Mutating an antibody Fv against a Bacillales post-transcriptional regulator

The target was a post-transcriptional regulator from Bacillales, with the sequence: MEMHHWYAQVASLCESKAEEFGLLGYENVGPKDIWECVVSTYKQEPPLHQLVNDILSLKPNKYMNYLMVQMYKNS

The starting Fv, numbered sequentially along each of VH and VL, was: VH: QVQLVQSGAEVKKPGSSVKVSCKASGGTADYSSVSWVRQAPGQGLEWMGGINLKKGTTNYAQKFQGRVTITADESTSTAYMELSSLRSEDTAVYYCARLDINILNGDILDVDITIIWGQGTTVTVSS VL: QSALTQPASVSASPGQSITISCTGTSSDVRKYKFLSWYQQHPGKAPKLLIFDISNLMSGVSHRFSGSKSGNTASLTISGLQAEDEADYYCSSLIPPDVYVFGTGTKVTVL

A model of the two together, with the target as the first chain:
């Protein structure tokens, strides 16, 4: 499932979330990292409002859970 | 909860090798790894290397590359660390530590991460 | 060869607060992931207190807290008690699969 066509519409939101994480001590998290984390949870394409809400509600601990799984898969 | 039980204390001569075992009681996880960490008397913790239990891939700290071998036997739920060419400065307590990752309800944002340590194995290297 | 530096010792009286720093020797703060804190009493295996900067493990006293800014993480123990006398280590994952421990800090309760 390809969702990259939505990224342009939410890129600034992903940027804001990444900056929020940086202020909380979670540095080296970019807007694409936020994007990939959120879209990894969908089995099928969500409506845009769900995508927006999921980006806004993403917390650092949830992102770090995702990151731990990804790093373990790739190691 | 998983428990890790390590093999008993060992006294070794310089130039020999030691193989320490770390047996897990119970539990599987979606992803698991085992690390080996040592602590010389009065010194800090030192990571030696680890193994990804699902993939079997290993990684070693540069200081120990070439002297340490980490393996696992899934049929016995046991990980092993073998350190060769022992020197007196290898005298330490050797710990295994296991990281388990369980994905809850198929949601990779909802995971349970646990880290469990073995009781430690004292290895003494003396002439 | 530790990539994480801590003060060798910190002491305070019961009821006071202490802060233990953990500073990466690499200026690239992006290298240090899952910065965590362990407590170790003499003769015991380390115990994980805080996972990933500030997440307190189940059963750990809320007198322990963690934070990080730039290249430096901090463990704070408020309301210091006798049982807090122990060695404390930070740890980090250096991606993809290398772990490092800090140099360790001995906490003394006066």
């Amino acid at each position: 499932m390809e969702m990259h066509h939505w990224y342009a519409q939410v890129a600034s939101l992903c940027e804001s979330k990444a900056e929020e994480f940086g202020l909380l001590g979670y540095e080296n998290v970019g807007p694409k990292d936020i994007w990939e984390c959120v879209v990894s949870t969908y089995k099928q394409e969500p409506p845009l409002h769900q995508l927006v809400n999921d980006i806004l509600s993403l917390k650092p601990n949830k992102y770090m859970n995702y990151l731990m799984v990804q790093m373990y898969k790739n190691s | 909860q998983v428990q890790l039980v390590q093999s008993g204390a060992e006294v070794k001569k310089p130039g020999s090798s030691v193989k320490v075992s770390c047996k897990a009681s119970g539990g599987t996880a979606d992803y698991s790894s085992v690390s080996w960490v040592r602590q010389a008397p009065g010194q800090g913790l030192e990571w030696m290397g680890g193994i990804n239990l699902k993939k079997g891939t290993t990684n070693y700290a540069q200081k120990f590359q070439g002297r340490v071998t980490i393996t696992a036997d899934e049929s016995t739920s046991t990980a092993y660390m073998e350190l060769s060419s022992l020197r007196s400065e290898d005298t330490a307590v050797y710990y295994c530590a296991r990281l388990d990752i369980n994905i809850l309800n198929g949601d990779i944002l909802d995971v349970d991460i646990t880290i469990i340590w073995g009781q430690g194995t004292t290895v003494t290297v003396s002439s | 060869q530790s990539a994480l530096t801590q003060p060798a010792s910190v002491s305070a009286s019961p009821g006071q607060s202490i802060t233990i720093s953990c500073t990466g020797t690499s200026s690239d703060v992006r290298k240090y992931k899952f910065l965590s804190w362990y407590q170790q009493h003499p003769g015991k295996a380390p115990k994980l207190l805080i996972f990933d900067i500030s997440n307190l493990m189940s059963g750990v006293s809320h007198r322990f807290s963690g934070s990080k800014s730039g290249n430096t993480a901090s463990l704070t123990i408020s309301g210091l008690q006798a049982e807090d006398e122990a060695d404390y280590y930070c740890s980090s994952l250096i991606p993809p699969d290398v772990y490092v421990f800090g140099t360790g800090t001995k906490v003394t309760v006066l």

Every structure and outcome here reflects how a prediction model saw the interface, and none was measured in a laboratory.

The first variant combined VH p.Ile108Pro in CDR-H3 with VL p.Pro96Ala in CDR-L3. The isoleucine had rested on target Tyr66, and the VL proline had grazed target Met71. The pair outperformed the starting Fv in silico and became the working design. VH Pro108 brushed target Ser40, Thr41 and Tyr66, among others, VL Ala96 had no steady contact, and VH Leu109 now reached target Cys37. Proline restricts the backbone, so either mutation may have helped by reshaping its loop.

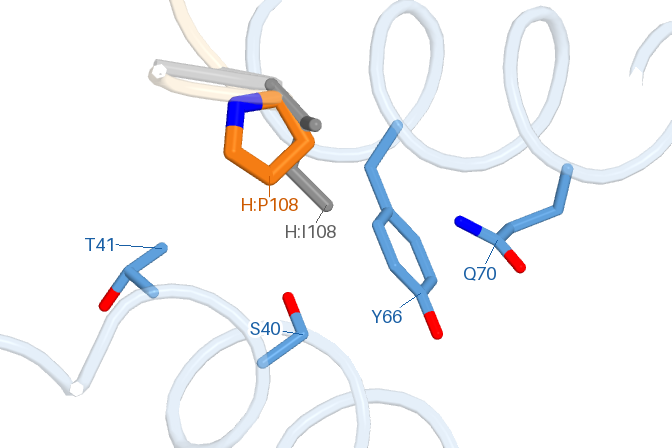
VH p.Ile108Pro near target Ser40, Thr41 and Tyr66, with the old side chain gray, the new one orange and target residues blue. Only one of the repeated predictions is pictured each time, with dashes for its possible hydrogen bonds; a bond that most other predictions lack is treated as absent in the text.

VH p.Ile113Gly removed a CDR-H3 side chain that had lightly touched Asn65 and Met68 on a target helix. Predicted binding was weaker, and the isoleucine stayed. The glycine backbone formed a hydrogen bond to target Asn65, but the pose shifted and contacts around target Tyr72 were rearranged. The isoleucine may have steadied the loop in a way that flexible glycine could not.

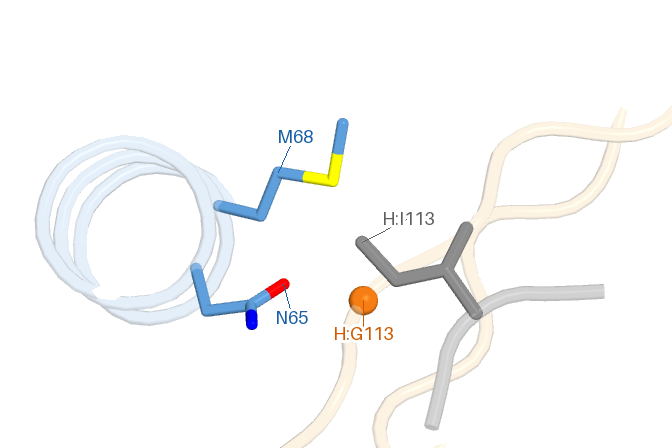
VH p.Ile113Gly beside target Asn65 and Met68.

VH p.Tyr31Leu, VH p.Val111Arg and VL p.Phe51Met came together. The CDR-H1 tyrosine had lain against target Val69, Tyr72 and Lys73, the CDR-H3 valine against target Asn65, and the framework phenylalanine against target Met68. By the model, this variant was far less likely to bind, and it was dropped. It could not be placed reliably on the target, so its contacts were unknown. Losing two aromatic rings and adding a bulky charge along one helix could each have contributed.

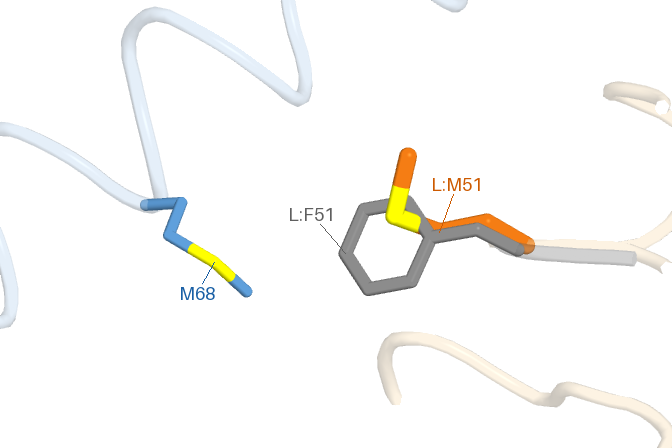
VL p.Phe51Met near target Met68, with the variant superimposed on the earlier pose.

Another variant carried VH p.Asn52Val, VL p.Met57Gln and VL p.Leu93Met. The CDR-H2 asparagine had hydrogen-bonded to target Ser75 and the backbone of target Tyr72, the CDR-L2 methionine had no lasting contact, and the CDR-L3 leucine had met target Met71. Predicted binding was stronger, and all three mutations entered the working design. VH Val52 lay against target Tyr72, VL Met93 kept the contact with target Met71, and VL Gln57 remained unengaged. Nonpolar packing on the tyrosine may have made up for the lost hydrogen bonds, but no single mutation could be credited.

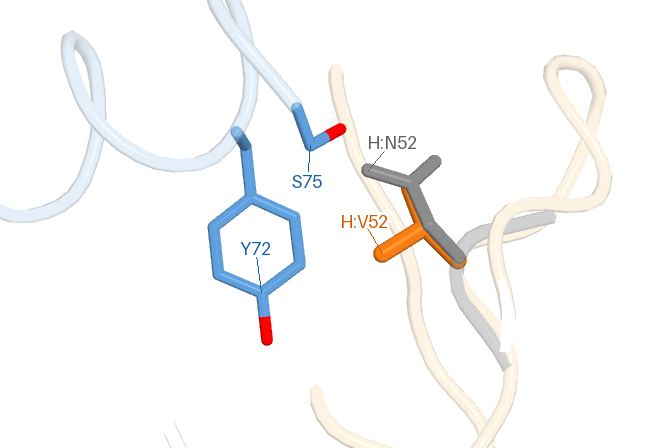
VH p.Asn52Val with target Tyr72 and Ser75.

Within CDR-H3, VH p.Leu99Tyr, p.Ile103Asn and p.Leu109Phe were combined. VH Leu99 had touched target Met68, and VH Ile103 target Val69. VH Leu109 had sat among target Cys37, Thr41 and Tyr66, its backbone bonded to target Lys62. The variant underperformed by a wide margin in silico and was discarded. The new tyrosine only skimmed target Tyr72 and the asparagine found no steady partner, while the phenylalanine kept the leucine's packing partners. Lost hydrophobic contact with target Met68 and Val69 was a plausible cause.

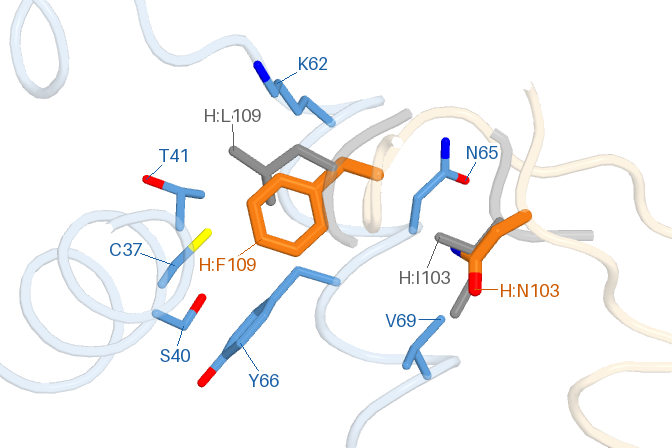
VH p.Leu109Phe and p.Ile103Asn among target Cys37, Thr41, Lys62, Tyr66 and Val69.

VH p.Pro108Ile restored the starting residue where the proline by now leaned on target Thr41. Predicted binding was about the same, so the proline remained. The isoleucine met target Tyr66 and Val69, while VH Leu109 lost target Cys37. Either residue seemed acceptable, hinting that the earlier gain owed more to VL p.Pro96Ala, although the background had since changed.

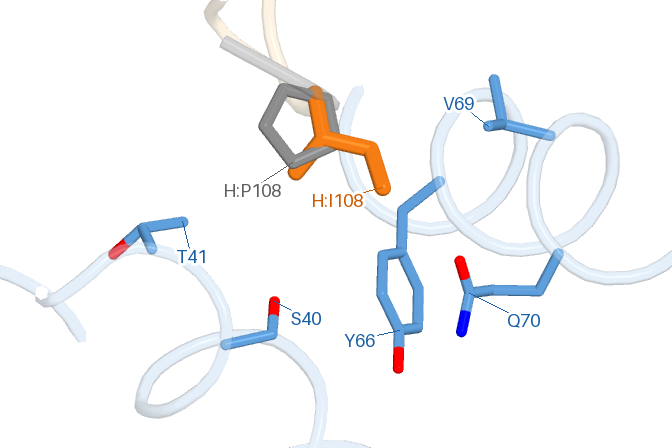
VH p.Pro108Ile near target Thr41, Tyr66 and Val69.

VH p.Lys55Phe was paired with VH p.Ile113Tyr. The CDR-H2 lysine had donated hydrogen bonds to the backbone of target Lys73 and Ser75, and the isoleucine had rested on target Met68. The model judged the pair less likely to bind, and neither was kept. The phenylalanine lay against target Ser75 without those bonds, and the tyrosine still met target Met68, which VH Leu99 no longer did. The missing donor, crowding around the methionine, or both may have been responsible.

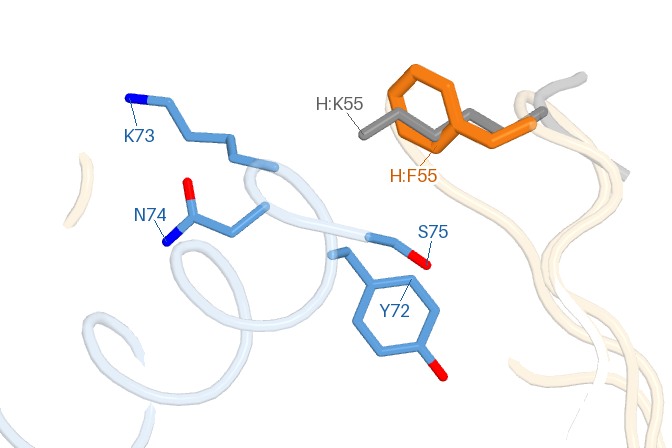
VH p.Lys55Phe alongside target Tyr72 through Ser75.

VH p.Val52His replaced the valine lying against target Tyr72. It performed on a par with the working design in silico and was not adopted. Histidine preserved that contact and added packing and a hydrogen bond to target Ser75, which VH Thr57 stopped touching. The position apparently accepted polar as well as nonpolar residues, with no net reward for the extra bond.

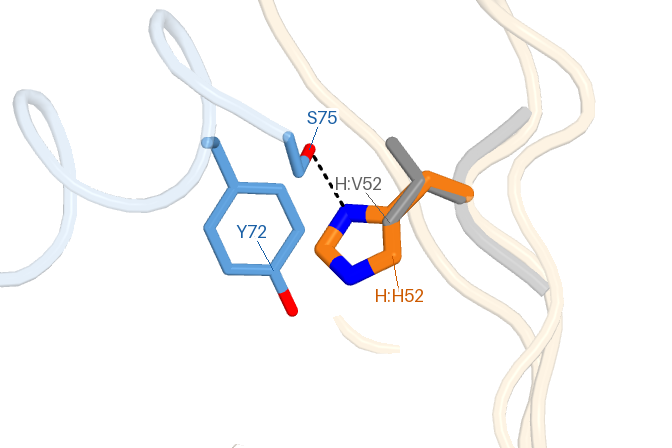
VH p.Val52His next to target Tyr72 and Ser75.

VH p.Leu99Tyr was then made alone, at the leucine contacting target Met68. Predicted binding weakened, and the leucine was retained. The tyrosine again only grazed target Tyr72, and VH Ile113 also lost its hold on target Met68, suggesting that the ring fitted poorly into this aliphatic cluster. The drop was smaller than in the triple variant containing it, so VH p.Ile103Asn or p.Leu109Phe had probably added to that loss.

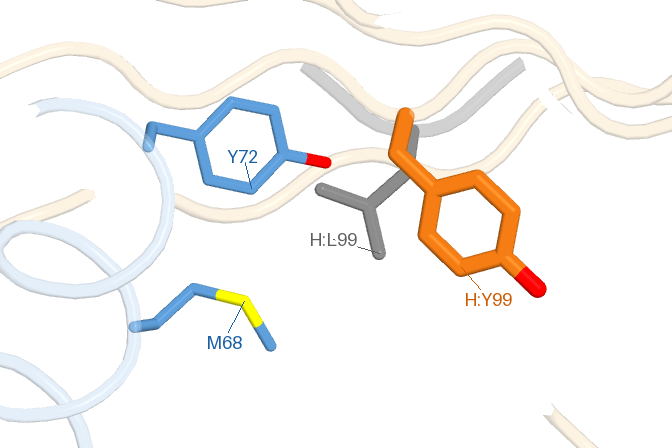
VH p.Leu99Tyr with target Met68 and Tyr72.

VH p.Ile103Phe, VH p.Leu109Lys and VL p.Asp52Ser were introduced together. The isoleucine had covered target Val69, and the leucine target Cys37, Thr41 and Tyr66. The CDR-L2 aspartate had touched target Met64 and bonded through its backbone to target Tyr26. By the model, binding was about as likely as before, and the working design stood. The phenylalanine and serine preserved their predecessors' contacts, while the lysine kept only target Thr41. Unless opposing effects cancelled, another hydrophobic residue could serve at VH 103, and much of the packing at VH 109 was dispensable.

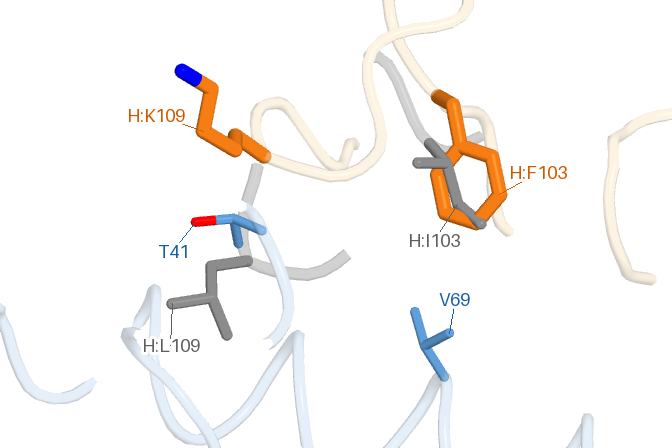
VH p.Leu109Lys and p.Ile103Phe near target Thr41 and Val69, with the old binder superimposed on the new pose.

VL p.Ile53Phe enlarged a CDR-L2 residue that had lain on Gly25 and Tyr26 in a target loop. Predicted binding hardly changed, and the isoleucine stayed. The ring only brushed target Tyr26, and VL Asp52 lost its backbone bond there, but VL Lys68 gained contact with the same tyrosine, perhaps in compensation.

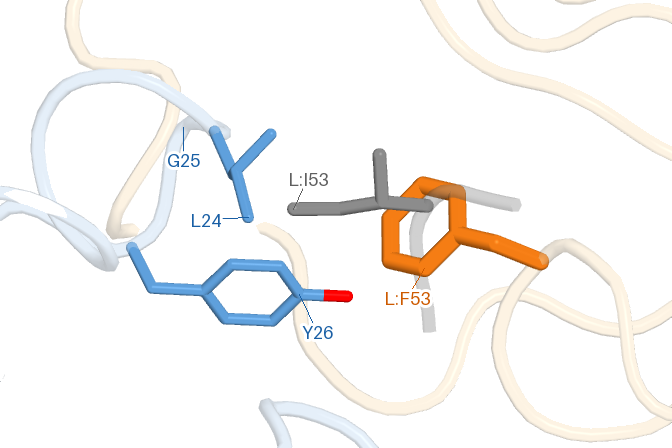
VL p.Ile53Phe beside target Leu24, Gly25 and Tyr26.

VH p.Val111Glu changed the CDR-H3 valine seated against target Asn65 and Val69. Predicted binding was far weaker, and the mutation was rejected. Glutamate touched the same residues, and VH Asp110 even gained a salt bridge to target Lys62, although VH Ile113 lost target Met68. The contacts alone did not explain so large a fall. Shielding a charge from water is costly, which would fit both this result and the earlier variant with arginine here.

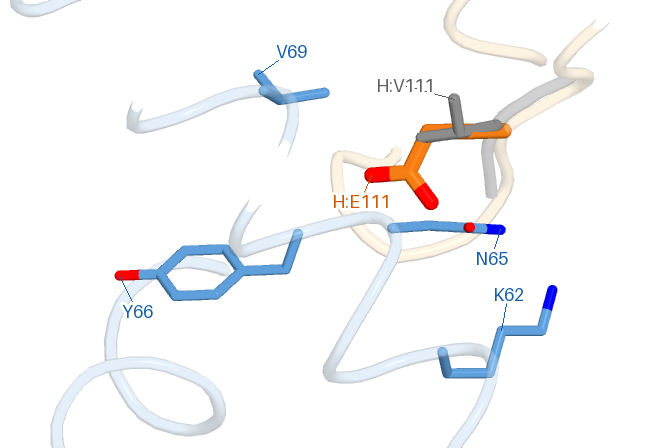
VH p.Val111Glu among target Lys62, Asn65, Tyr66 and Val69.

In CDR-L1, VL p.Val29His replaced a valine touching Glu27 in the target loop. The variant roughly matched the working design in silico and was set aside. Histidine made no steady contact, while VL Lys33 gained one with target Leu67. The valine's contact probably counted for little.

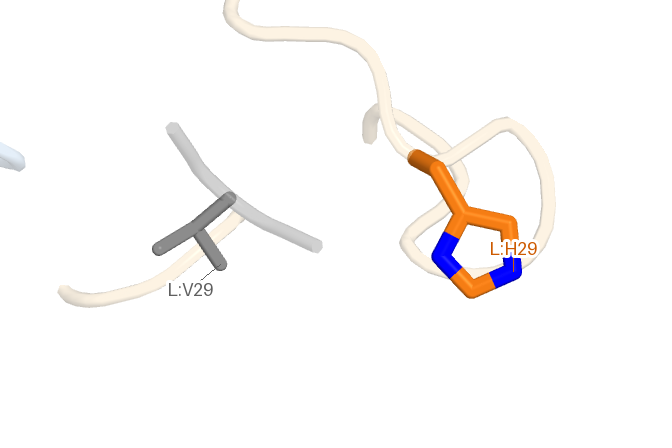
VL p.Val29His, with the old binder superimposed on the new pose and no target residue near enough to show.

VH p.Thr57Leu accompanied VL p.Phe34Ile. The CDR-H2 threonine had touched target Ser75, and the CDR-L1 phenylalanine had spanned target Met64, Leu67, Met68 and Met71. The model found this variant about equally likely to bind, and it was not carried forward. The leucine still met target Ser75, but the isoleucine reached only target Met64 and Met68. VL Tyr32 took over target Leu67 and Met71, which may have offset the smaller side chain.

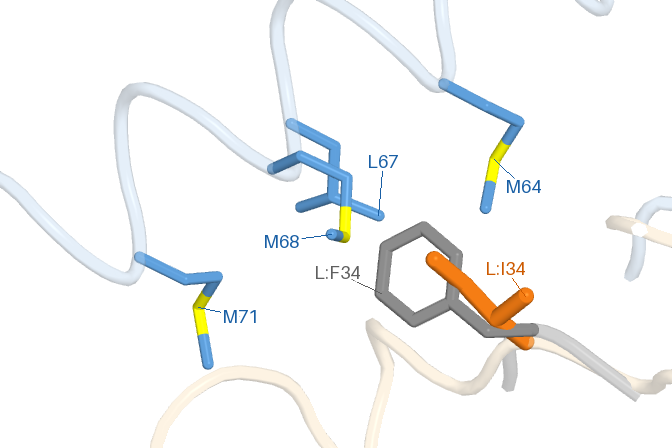
VL p.Phe34Ile facing target Met64, Leu67, Met68 and Met71.

VL p.Pro95Gly altered a CDR-L3 proline that had no steady contact in the working design. The variant outperformed that design in silico and replaced it. Glycine itself only skimmed target Met71. Elsewhere, VH Lys55 bonded to the backbone of target Tyr72, the VH Leu109 backbone bonded to target Asn65, and VL Lys33 reached target Leu67, while VH Val52 left target Tyr72. The benefit was probably indirect, with a freer loop letting the interface settle differently.

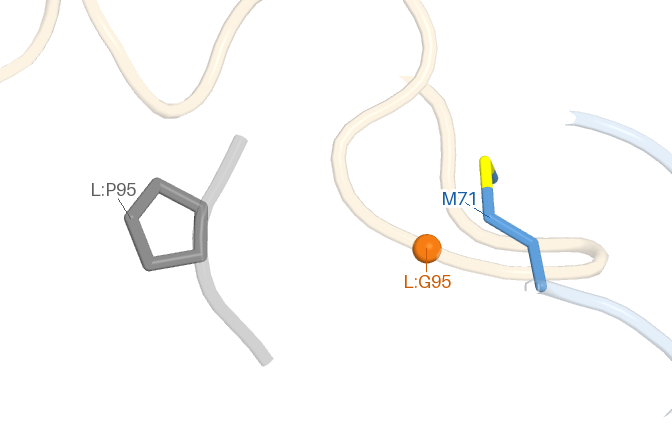
VL p.Pro95Gly near target Met71, with the old binder superimposed on the new pose.

VH p.Thr57Gln was combined with VL p.Ala96Ser. The threonine had lightly touched target Ser75, and the alanine now rested on target Tyr72. Predicted binding was weaker, and both mutations were dropped. Glutamine lay against target Ser75, while serine left target Tyr72 and merely grazed target Met71. VH Lys55 and Leu99 also lost their contacts with that tyrosine. A hydroxyl may have been unwelcome beside the ring, though the two mutations were not separated.

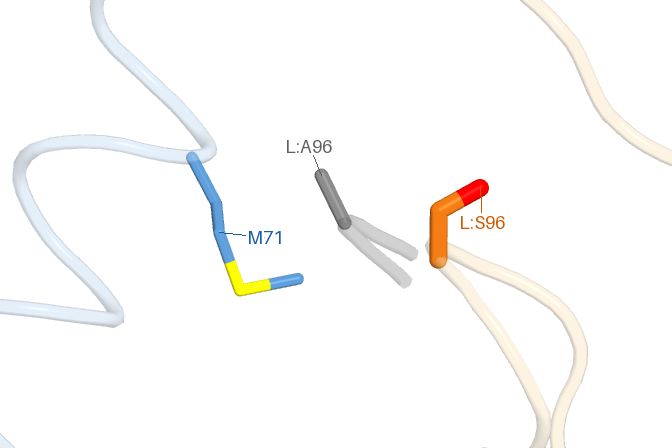
VL p.Ala96Ser near target Met71, with the old binder superimposed on the new pose.

The best design carried VH p.Asn52Val and p.Ile108Pro with VL p.Met57Gln, p.Leu93Met, p.Pro95Gly and p.Pro96Ala. By the model, it was far more likely to bind than the starting Fv, and its interface was predicted with confidence. Its sequence was: VH: QVQLVQSGAEVKKPGSSVKVSCKASGGTADYSSVSWVRQAPGQGLEWMGGIVLKKGTTNYAQKFQGRVTITADESTSTAYMELSSLRSEDTAVYYCARLDINILNGDPLDVDITIIWGQGTTVTVSS VL: QSALTQPASVSASPGQSITISCTGTSSDVRKYKFLSWYQQHPGKAPKLLIFDISNLQSGVSHRFSGSKSGNTASLTISGLQAEDEADYYCSSMIGADVYVFGTGTKVTVL

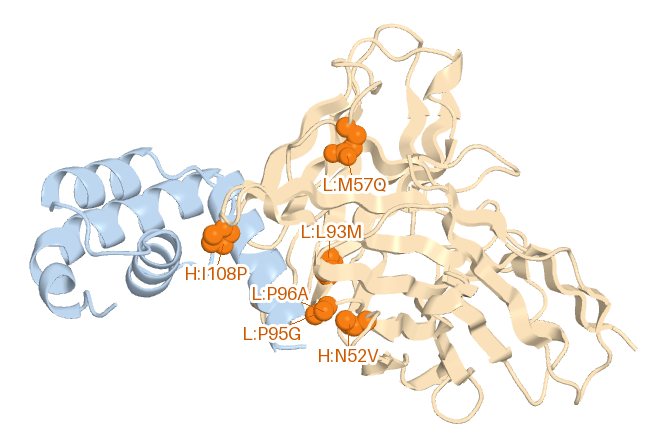
The whole final complex, with the target pale blue, the binder pale orange and side chains that differ from the start as orange spheres.

The predictions favored a largely hydrophobic surface laid along the target helix from Met64 to Tyr72. Aliphatic side chains at VH 99, 101 and 113 gathered around target Met68, a small uncharged valine at VH 111 faced target Asn65 and Val69, and isoleucine or phenylalanine at VH 103 covered that target valine. VL Phe34 and Met93 extended the surface over the target's methionines, and VH Tyr31 lay on target Tyr72 and Lys73. Hydrogen bonds secured the edges, from VH Lys55 to the target's C-terminal backbone and from VL to the target loop at Gly25 to Glu27. In CDR-L3, the favored designs had small residues in place of proline, with glycine at VL 95 and, less certainly, alanine at VL 96.

The predictions argued against a charge at VH 111, tyrosine at VH 99 and glycine at VH 113. Combined mutations also cast doubt on a polar residue at VH 103 or VL 96, and on aromatic rings at VH 55 or 113. VH 52 and 108 and VL 29 and 53 tolerated the single substitutions tried, with little change in predicted binding.